# Edits to a minibinder against a bacterial DUF4412 domain-containing protein

The target was a bacterial DUF4412 domain-containing protein.

Target sequence: MLCTAAAAVFSAPLSHAAAPDFEHVFSTRGEPPATHFQATYLAGGAEHHVEVWRDGERRIRRRTDDKAESFAVRAAGSPDYRLSVLDLGKKIRTDIDRDNLYRIGQFTDWFDLGHGLRHPKGDYRLVPAATPHGAAHAIGACEWVALVQGTQTTHVCWSATAKLPLLIQGADGRIVWRVTSVDHKAIPDRVFAIHDAGFIRNDANADIERD

Starting binder sequence: MTRREKYRKLALGFFEFVQKKYGDDPSPEQVEESIDEFLEEFAKNPEGKKILEALRGPNPYNEDFYRMFYIFVFLFTYYFPDSPREFLLYLSSN

Co-folded model of the target and the binder:
Amino acid sequence: MLCTAAAAVFSAPLSHAAAPDFEHVFSTRGEPPATHFQATYLAGGAEHHVEVWRDGERRIRRRTDDKAESFAVRAAGSPDYRLSVLDLGKKIRTDIDRDNLYRIGQFTDWFDLGHGLRHPKGDYRLVPAATPHGAAHAIGACEWVALVQGTQTTHVCWSATAKLPLLIQGADGRIVWRVTSVDHKAIPDRVFAIHDAGFIRNDANADIERD
Amino acid sequence: MTRREKYRKLALGFFEFVQKKYGDDPSPEQVEESIDEFLEEFAKNPEGKKILEALRGPNPYNEDFYRMFYIFVFLFTYYFPDSPREFLLYLSSN
């Protein structure tokens, strides 16, 4: 299904405030130079655990369920990055750059890699929200926002201090994402070292570009 | 059709298959377990069969080809666990 609706504003002679966009509501302006957090999320009816290290807008390490890791590296502010994905059970490391990731159809903006929240595709609206009925308690202060896409509404409790969604409640009322710990201590370089002894290396760029 | 274009069609087909089978919230295990079933279904279409032959080659156990699916599984579920439907909408917008 294609969702390509464009909202056109035809009130040419009258100005009115634009609806807030994703980048303004979930701003990373003033993001701490280091963030280390843990979260749980729901997928397929099961709970999963993720640990993320985010450093200087240049490096992200993510570890999920002790089954998978990823390492993303870029020049600060660049949309281009390199991604290494490790399957810890099968001991396979796959390397791919953003250009080839985009060309095979993956949407992987830098924000999406490290913030537990993806930029929505298609039409959406963001409105301030009261605390949803039955919402869990966040580990810290955050502001609720409703993300509306068609008939579905997702509630996000965004921490402007941590630059993280501390809670996300899905359209069915379930908590689908919860941050369980956050700190901003400096992260030693060794945390971002890739430990891939014994891994089979897969160079996805070489495979994709082999014409 | 370039190799990149073939991989794009494969990725789109795979994620559509997973969404049809498991809806918007498949587990990483469900996505990974779907690979072989998807490839069988994809090969039923003559275009899909030609794409598979070009990417996988004559060896149906081509390990390099199957390793490419780990990037699909990982990014589809381990990075973006909350909505495969939104991901499929992104892939289908050209």

All structures and binding effects described here came from computation rather than measurement.

## Ile71Val

For Ile71Val, predicted binding was steady, and the starting design remained the parent sequence. In the binder's fourth helix, Ile71 lay against target Val85, Thr94 and Ile96. The shorter valine kept only Thr94, at no apparent cost.

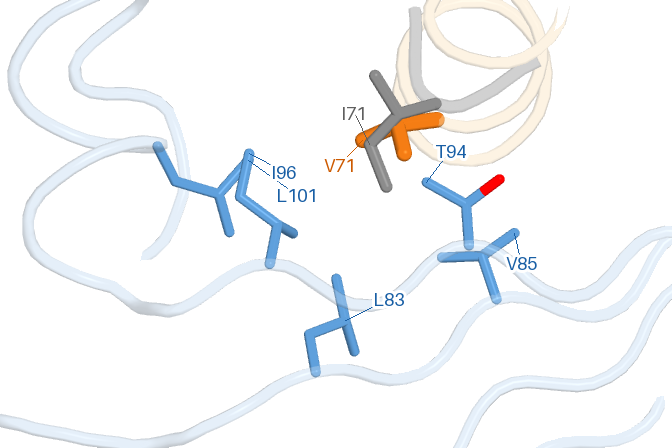
Ile71Val, with the old side chain gray, the new one orange, and target residues including Val85, Thr94 and Ile96 blue. In every panel, a dashed line is a polar contact in that particular model; a bond that most other predictions lack is treated as absent in the text.

## Asp82Pro

Asp82Pro raised predicted affinity and was carried forward. This loop position gave up a salt bridge to target Arg118 and only grazed target Leu42, while binder Phe76 gained contact with target Phe107. Proline restricts the backbone and may have favored a better loop shape.

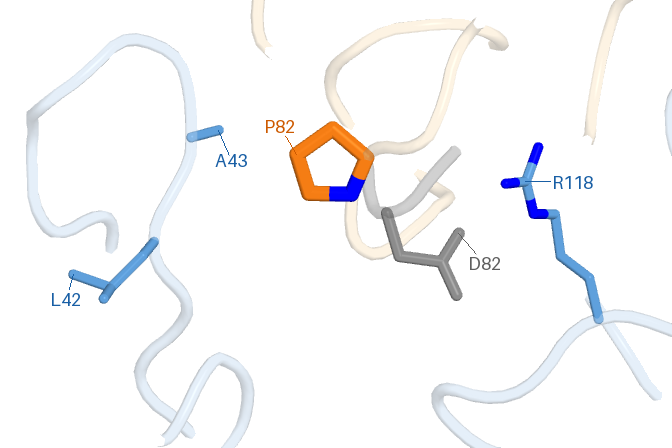
Asp82Pro with target Leu42, Ala43 and Arg118.

## Arg4Tyr

When Arg4Tyr was modeled, the complex was about as stable, and the edit was not kept. This first-helix position stayed against target Arg103 but lost a hydrogen bond to target Asn100 and a salt bridge to Glu209. Relief of repulsion from Arg103 may have offset those losses.

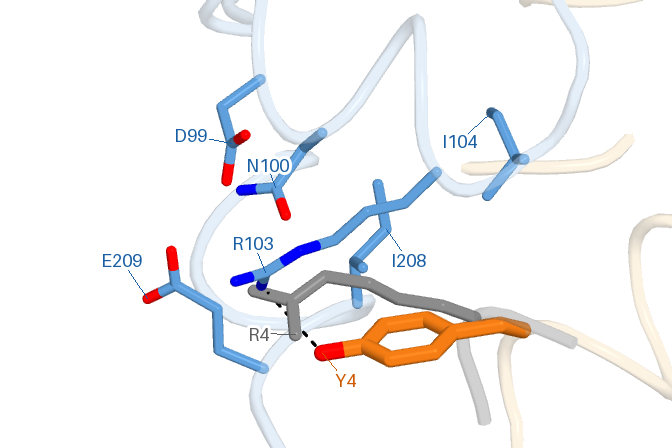
Arg4Tyr with target Asn100, Arg103 and Glu209.

## Arg67Phe

When Arg67Phe was applied, binding was predicted to weaken, so the parent sequence stood. Arg67, in the binder's fourth helix, reached target Ile92, Ile200 and Asn202, whereas phenylalanine met only Ile92. A long, flexible side chain probably suited this partly polar patch better than a rigid ring.

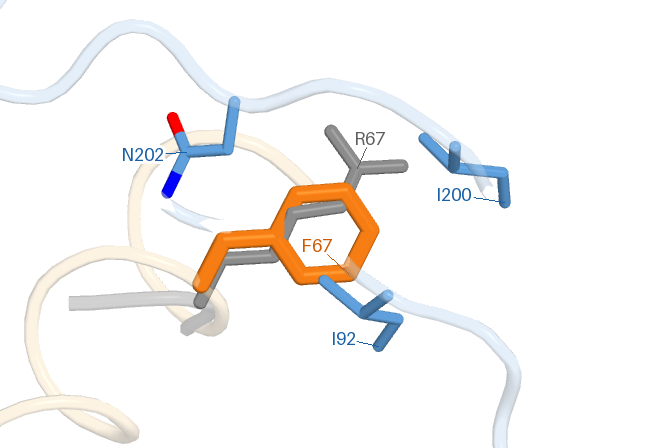
Arg67Phe with target Ile92, Ile200 and Asn202.

## Met68Leu and Glu86Asn

The consequence of Met68Leu with Glu86Asn was worse predicted binding, and both were discarded. In the fourth helix, branched leucine lost methionine's contacts with target Ala204 and Ile208. In the fifth, neutral asparagine could not keep the salt bridge to target Arg118. Either loss could have been responsible.

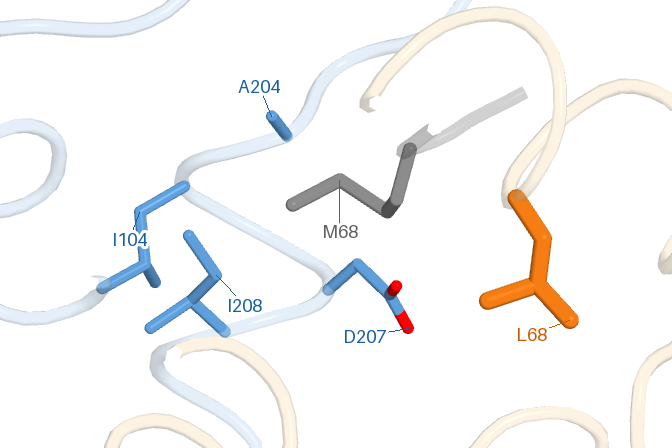
Met68Leu with target Ala204, Asp207 and Ile208.

## Arg3His

For Arg3His, computed binding was lower, and the candidate was dropped. Arg3, in the binder's first helix, made a salt bridge to target Asp207 and a hydrogen bond to its backbone. Histidine, shorter and mostly uncharged, lost both, and a new hydrogen bond to target Asp211 apparently did not compensate.

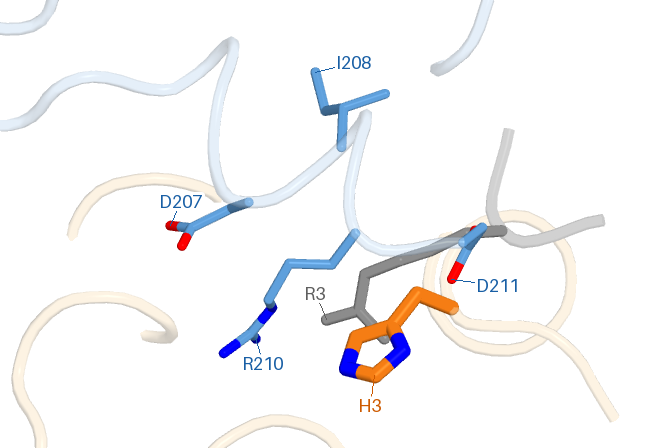
Arg3His with target Asp207, Arg210 and Asp211.

## Tyr70Ile and Thr77Lys

Together, Tyr70Ile and Thr77Lys lowered predicted affinity sharply and were rejected. In the binder's fourth helix, Tyr70 had rested on target Lys90 and Ile92, and Thr77 had brushed target Tyr41. The candidate could not be placed reliably on the target, leaving its contacts and the responsible edit unknown.

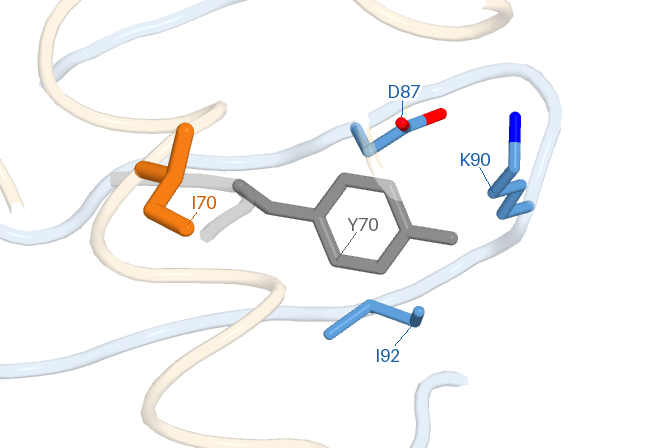
Tyr70Ile, overlaid on the parent's pose, with target Asp87, Lys90 and Ile92.

## Ile71Phe

When Ile71Phe was modeled, the complex was greatly stabilized, and this candidate became the parent sequence. Isoleucine had by then touched only target Thr94 and Ile96; phenylalanine kept both and also reached Val85. The ring probably filled this largely hydrophobic strand surface as neither isoleucine nor valine could.

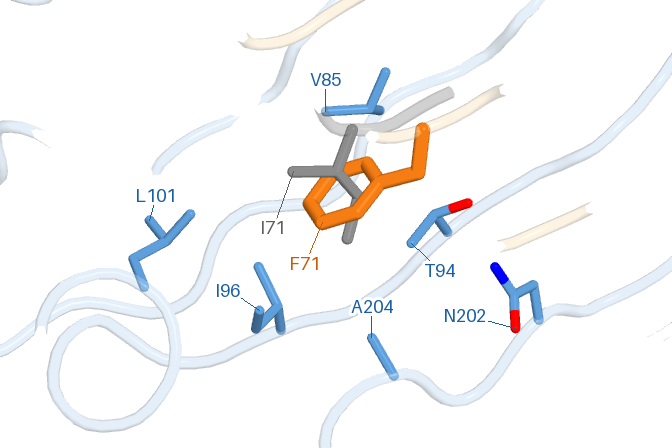
Ile71Phe with target Val85, Thr94 and Ile96.

## Arg4Ala and Tyr79Val

When Arg4Ala and Tyr79Val were applied, binding was expected to strengthen, and both were kept. Alanine lost the hydrogen bond to target Asn100 but removed a like charge beside target Arg103. In the fourth helix, tyrosine had lain on target Thr64, Lys67 and Ala68, while valine only skimmed Arg62, Ser70 and Val85. Less repulsion or crowding may have helped, but neither edit was tested alone.

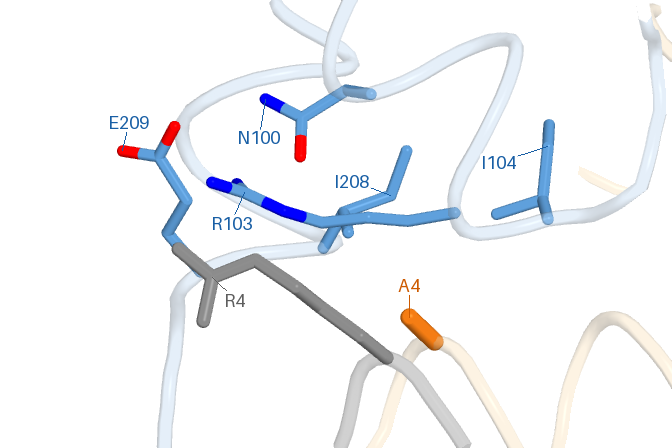
Arg4Ala with target Asn100, Arg103 and Ile208.

## Ser93Asp

With Ser93Asp, predicted binding held, and the parent sequence was retained. The loop serine had rested on target Lys121. Aspartate made only marginal contact with that lysine and target Gln106, forming no salt bridge despite its complementary charge.

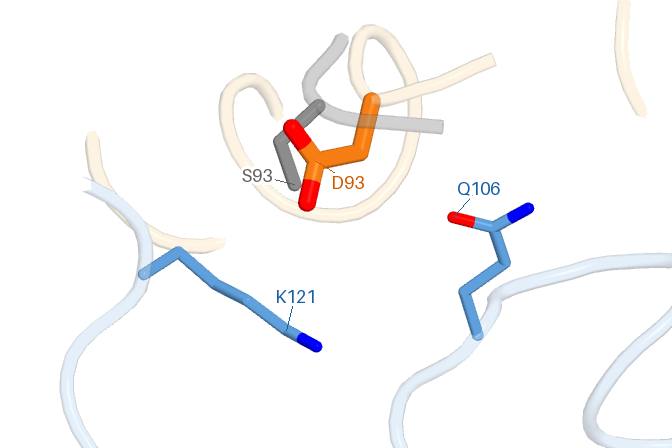
Ser93Asp with target Gln106 and Lys121.

## Asp64Glu

For Asp64Glu, modeled binding was steady, and the edit was set aside. This fourth-helix aspartate had scarcely met target Asp207, while the longer glutamate formed a salt bridge with target Arg210. Such pairs often add little when water competes for the charges.

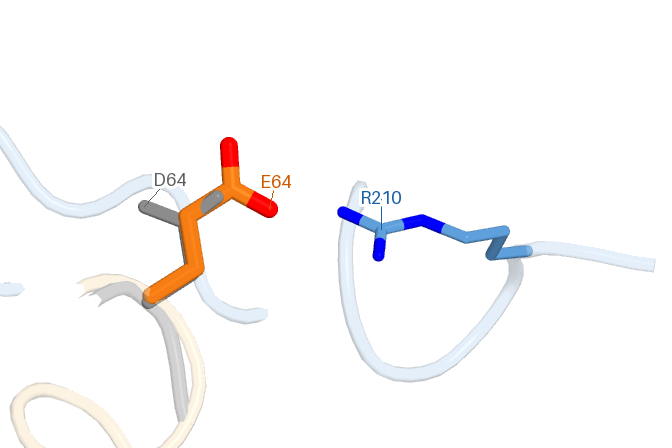
Asp64Glu with target Arg210.

## Phe74Tyr

Phe74Tyr left predicted affinity about the same and was not adopted. In the fourth helix, tyrosine added a hydrogen bond to target Asp87 but lost phenylalanine's contacts with target Val85 and Leu86, plausibly an even trade.

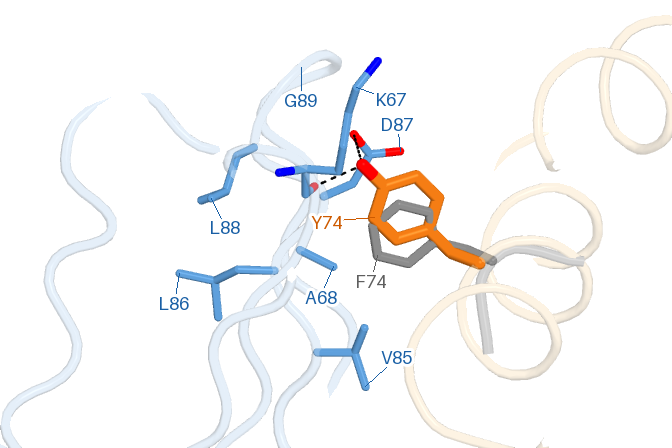
Phe74Tyr with target Ala68, Val85, Leu86 and Asp87.

## Leu75Val

When Leu75Val was modeled, the stability of the complex was essentially unaffected, and leucine stayed. Both side chains touched target Gln106 from the fourth helix, and valine's additional contact with target Val85 brought no evident benefit.

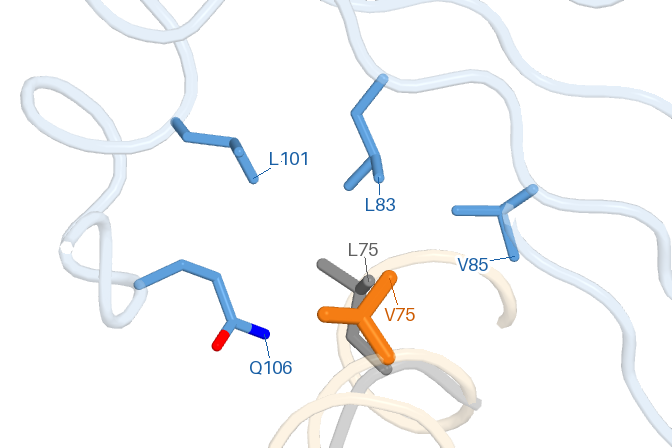
Leu75Val with target Val85 and Gln106.

## Arg3Lys and Phe74His

When Arg3Lys and Phe74His were applied, binding was predicted to persist, and neither was kept. Lysine preserved arginine's salt bridge and hydrogen bond to target Asp207, suggesting that a long, positive side chain mattered there. Binder His74 exchanged contacts with target Val85 and Leu86 for a hydrogen bond to the backbone of target Lys67.

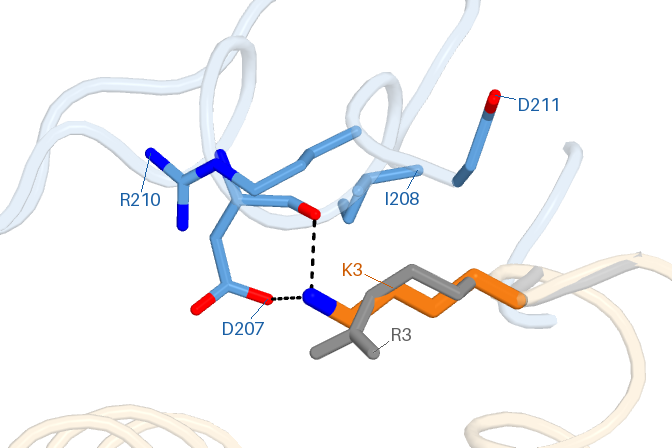
Arg3Lys with target Asp207, Ile208 and Arg210.

## Phe80Tyr

Phe80Tyr had little consequence for computed binding, so the parent sequence stood. Either ring at this loop position lay against target Thr108 and Leu113. Tyrosine also reached target Arg118, without apparent advantage.

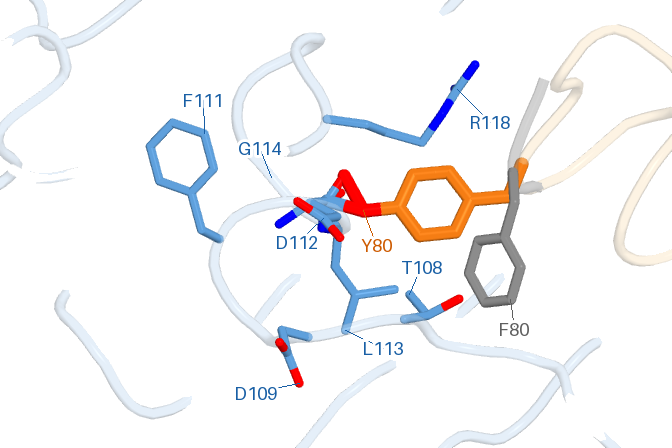
Phe80Tyr with target Thr108, Leu113 and Arg118.

## Tyr90Ile

For Tyr90Ile, predicted binding was steady, and tyrosine was retained. The fifth-helix ring had contacted target Phe107 and Lys121, whereas isoleucine found no consistent partner. The contacts did not explain why this loss was tolerated.

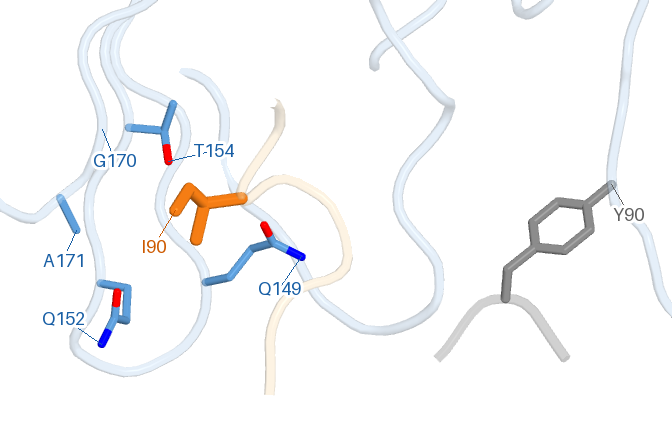
Tyr90Ile, with the parent overlaid on the candidate's pose, and target Gln149, Gln152 and Thr154.

## Ala11Leu and Pro82Leu

Ala11Leu and Pro82Leu together raised predicted affinity and were carried forward. In the binder's first helix, Leu11 just reached target Ile104, where alanine had made no lasting contact. Binder Leu82 settled against target Arg118, which proline had only grazed. Added nonpolar contact may have helped, although the two contributions could not be separated.

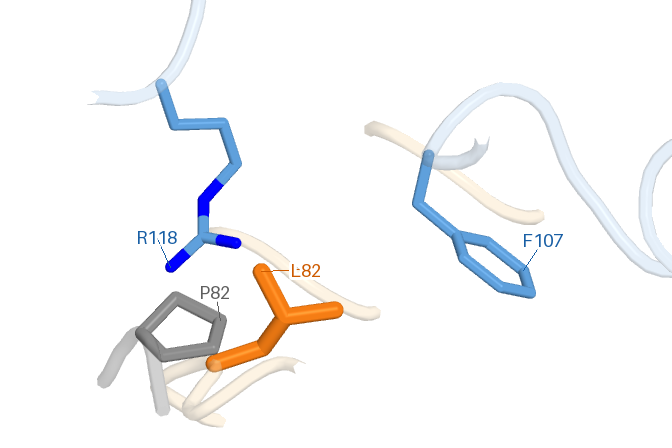
Pro82Leu with target Phe107 and Arg118.

## Val79Ala and Phe80Tyr

When Val79Ala and Phe80Tyr were modeled, the complex was about as stable, and neither was adopted. Alanine lost valine's contact with target Ser70 but made a backbone hydrogen bond to target Arg62, while binder Tyr80 hydrogen-bonded to that serine. Binder Tyr78 lost contacts with target Arg62, Thr64 and Ala68, possibly canceling the gains.

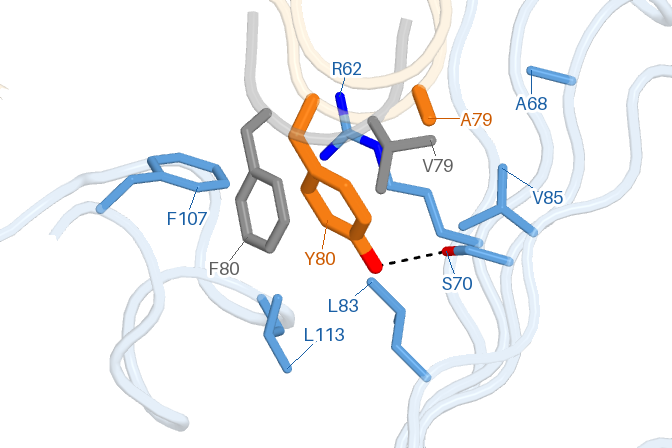
Val79Ala and Phe80Tyr with target Arg62, Ser70, Phe107 and Leu113.

## The resulting design

The best design carried Arg4Ala, Ala11Leu, Ile71Phe, Tyr79Val and Asp82Leu, and was predicted to bind far better than the start, with a confidently modeled interface.

Final binder sequence: MTRAEKYRKLLLGFFEFVQKKYGDDPSPEQVEESIDEFLEEFAKNPEGKKILEALRGPNPYNEDFYRMFYFFVFLFTYVFPLSPREFLLYLSSN

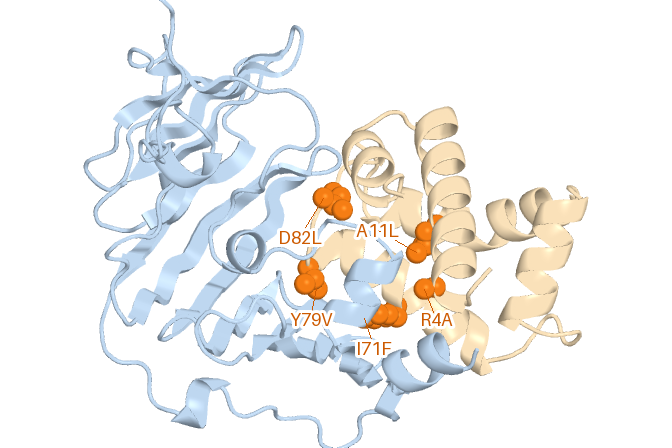
The final complex, with the target pale blue, the binder pale orange, and side chains that differ from the start as orange spheres.

The predictions favored an interface built on the binder's fourth helix, above all with phenylalanine at position 71 against target Val85, Thr94 and Ile96. They also favored arginine at binder position 67, along target Ile92 and Asn202, and a long, positive side chain at position 3, paired with target Asp207. At binder position 82, nonpolar residues fared better than aspartate. Support for binder Ala4, Leu11, Val79 and Leu82 came only from paired edits.

The predictions argued against Arg3His and Arg67Phe, against Met68Leu with Glu86Asn, and most strongly against Tyr70Ile with Thr77Lys. Extra salt bridges or hydrogen bonds from binder positions 64, 74 and 80 brought no clear gain. Overall, they favored filling the target's hydrophobic strand surface while preserving the charge pair with its Asp207.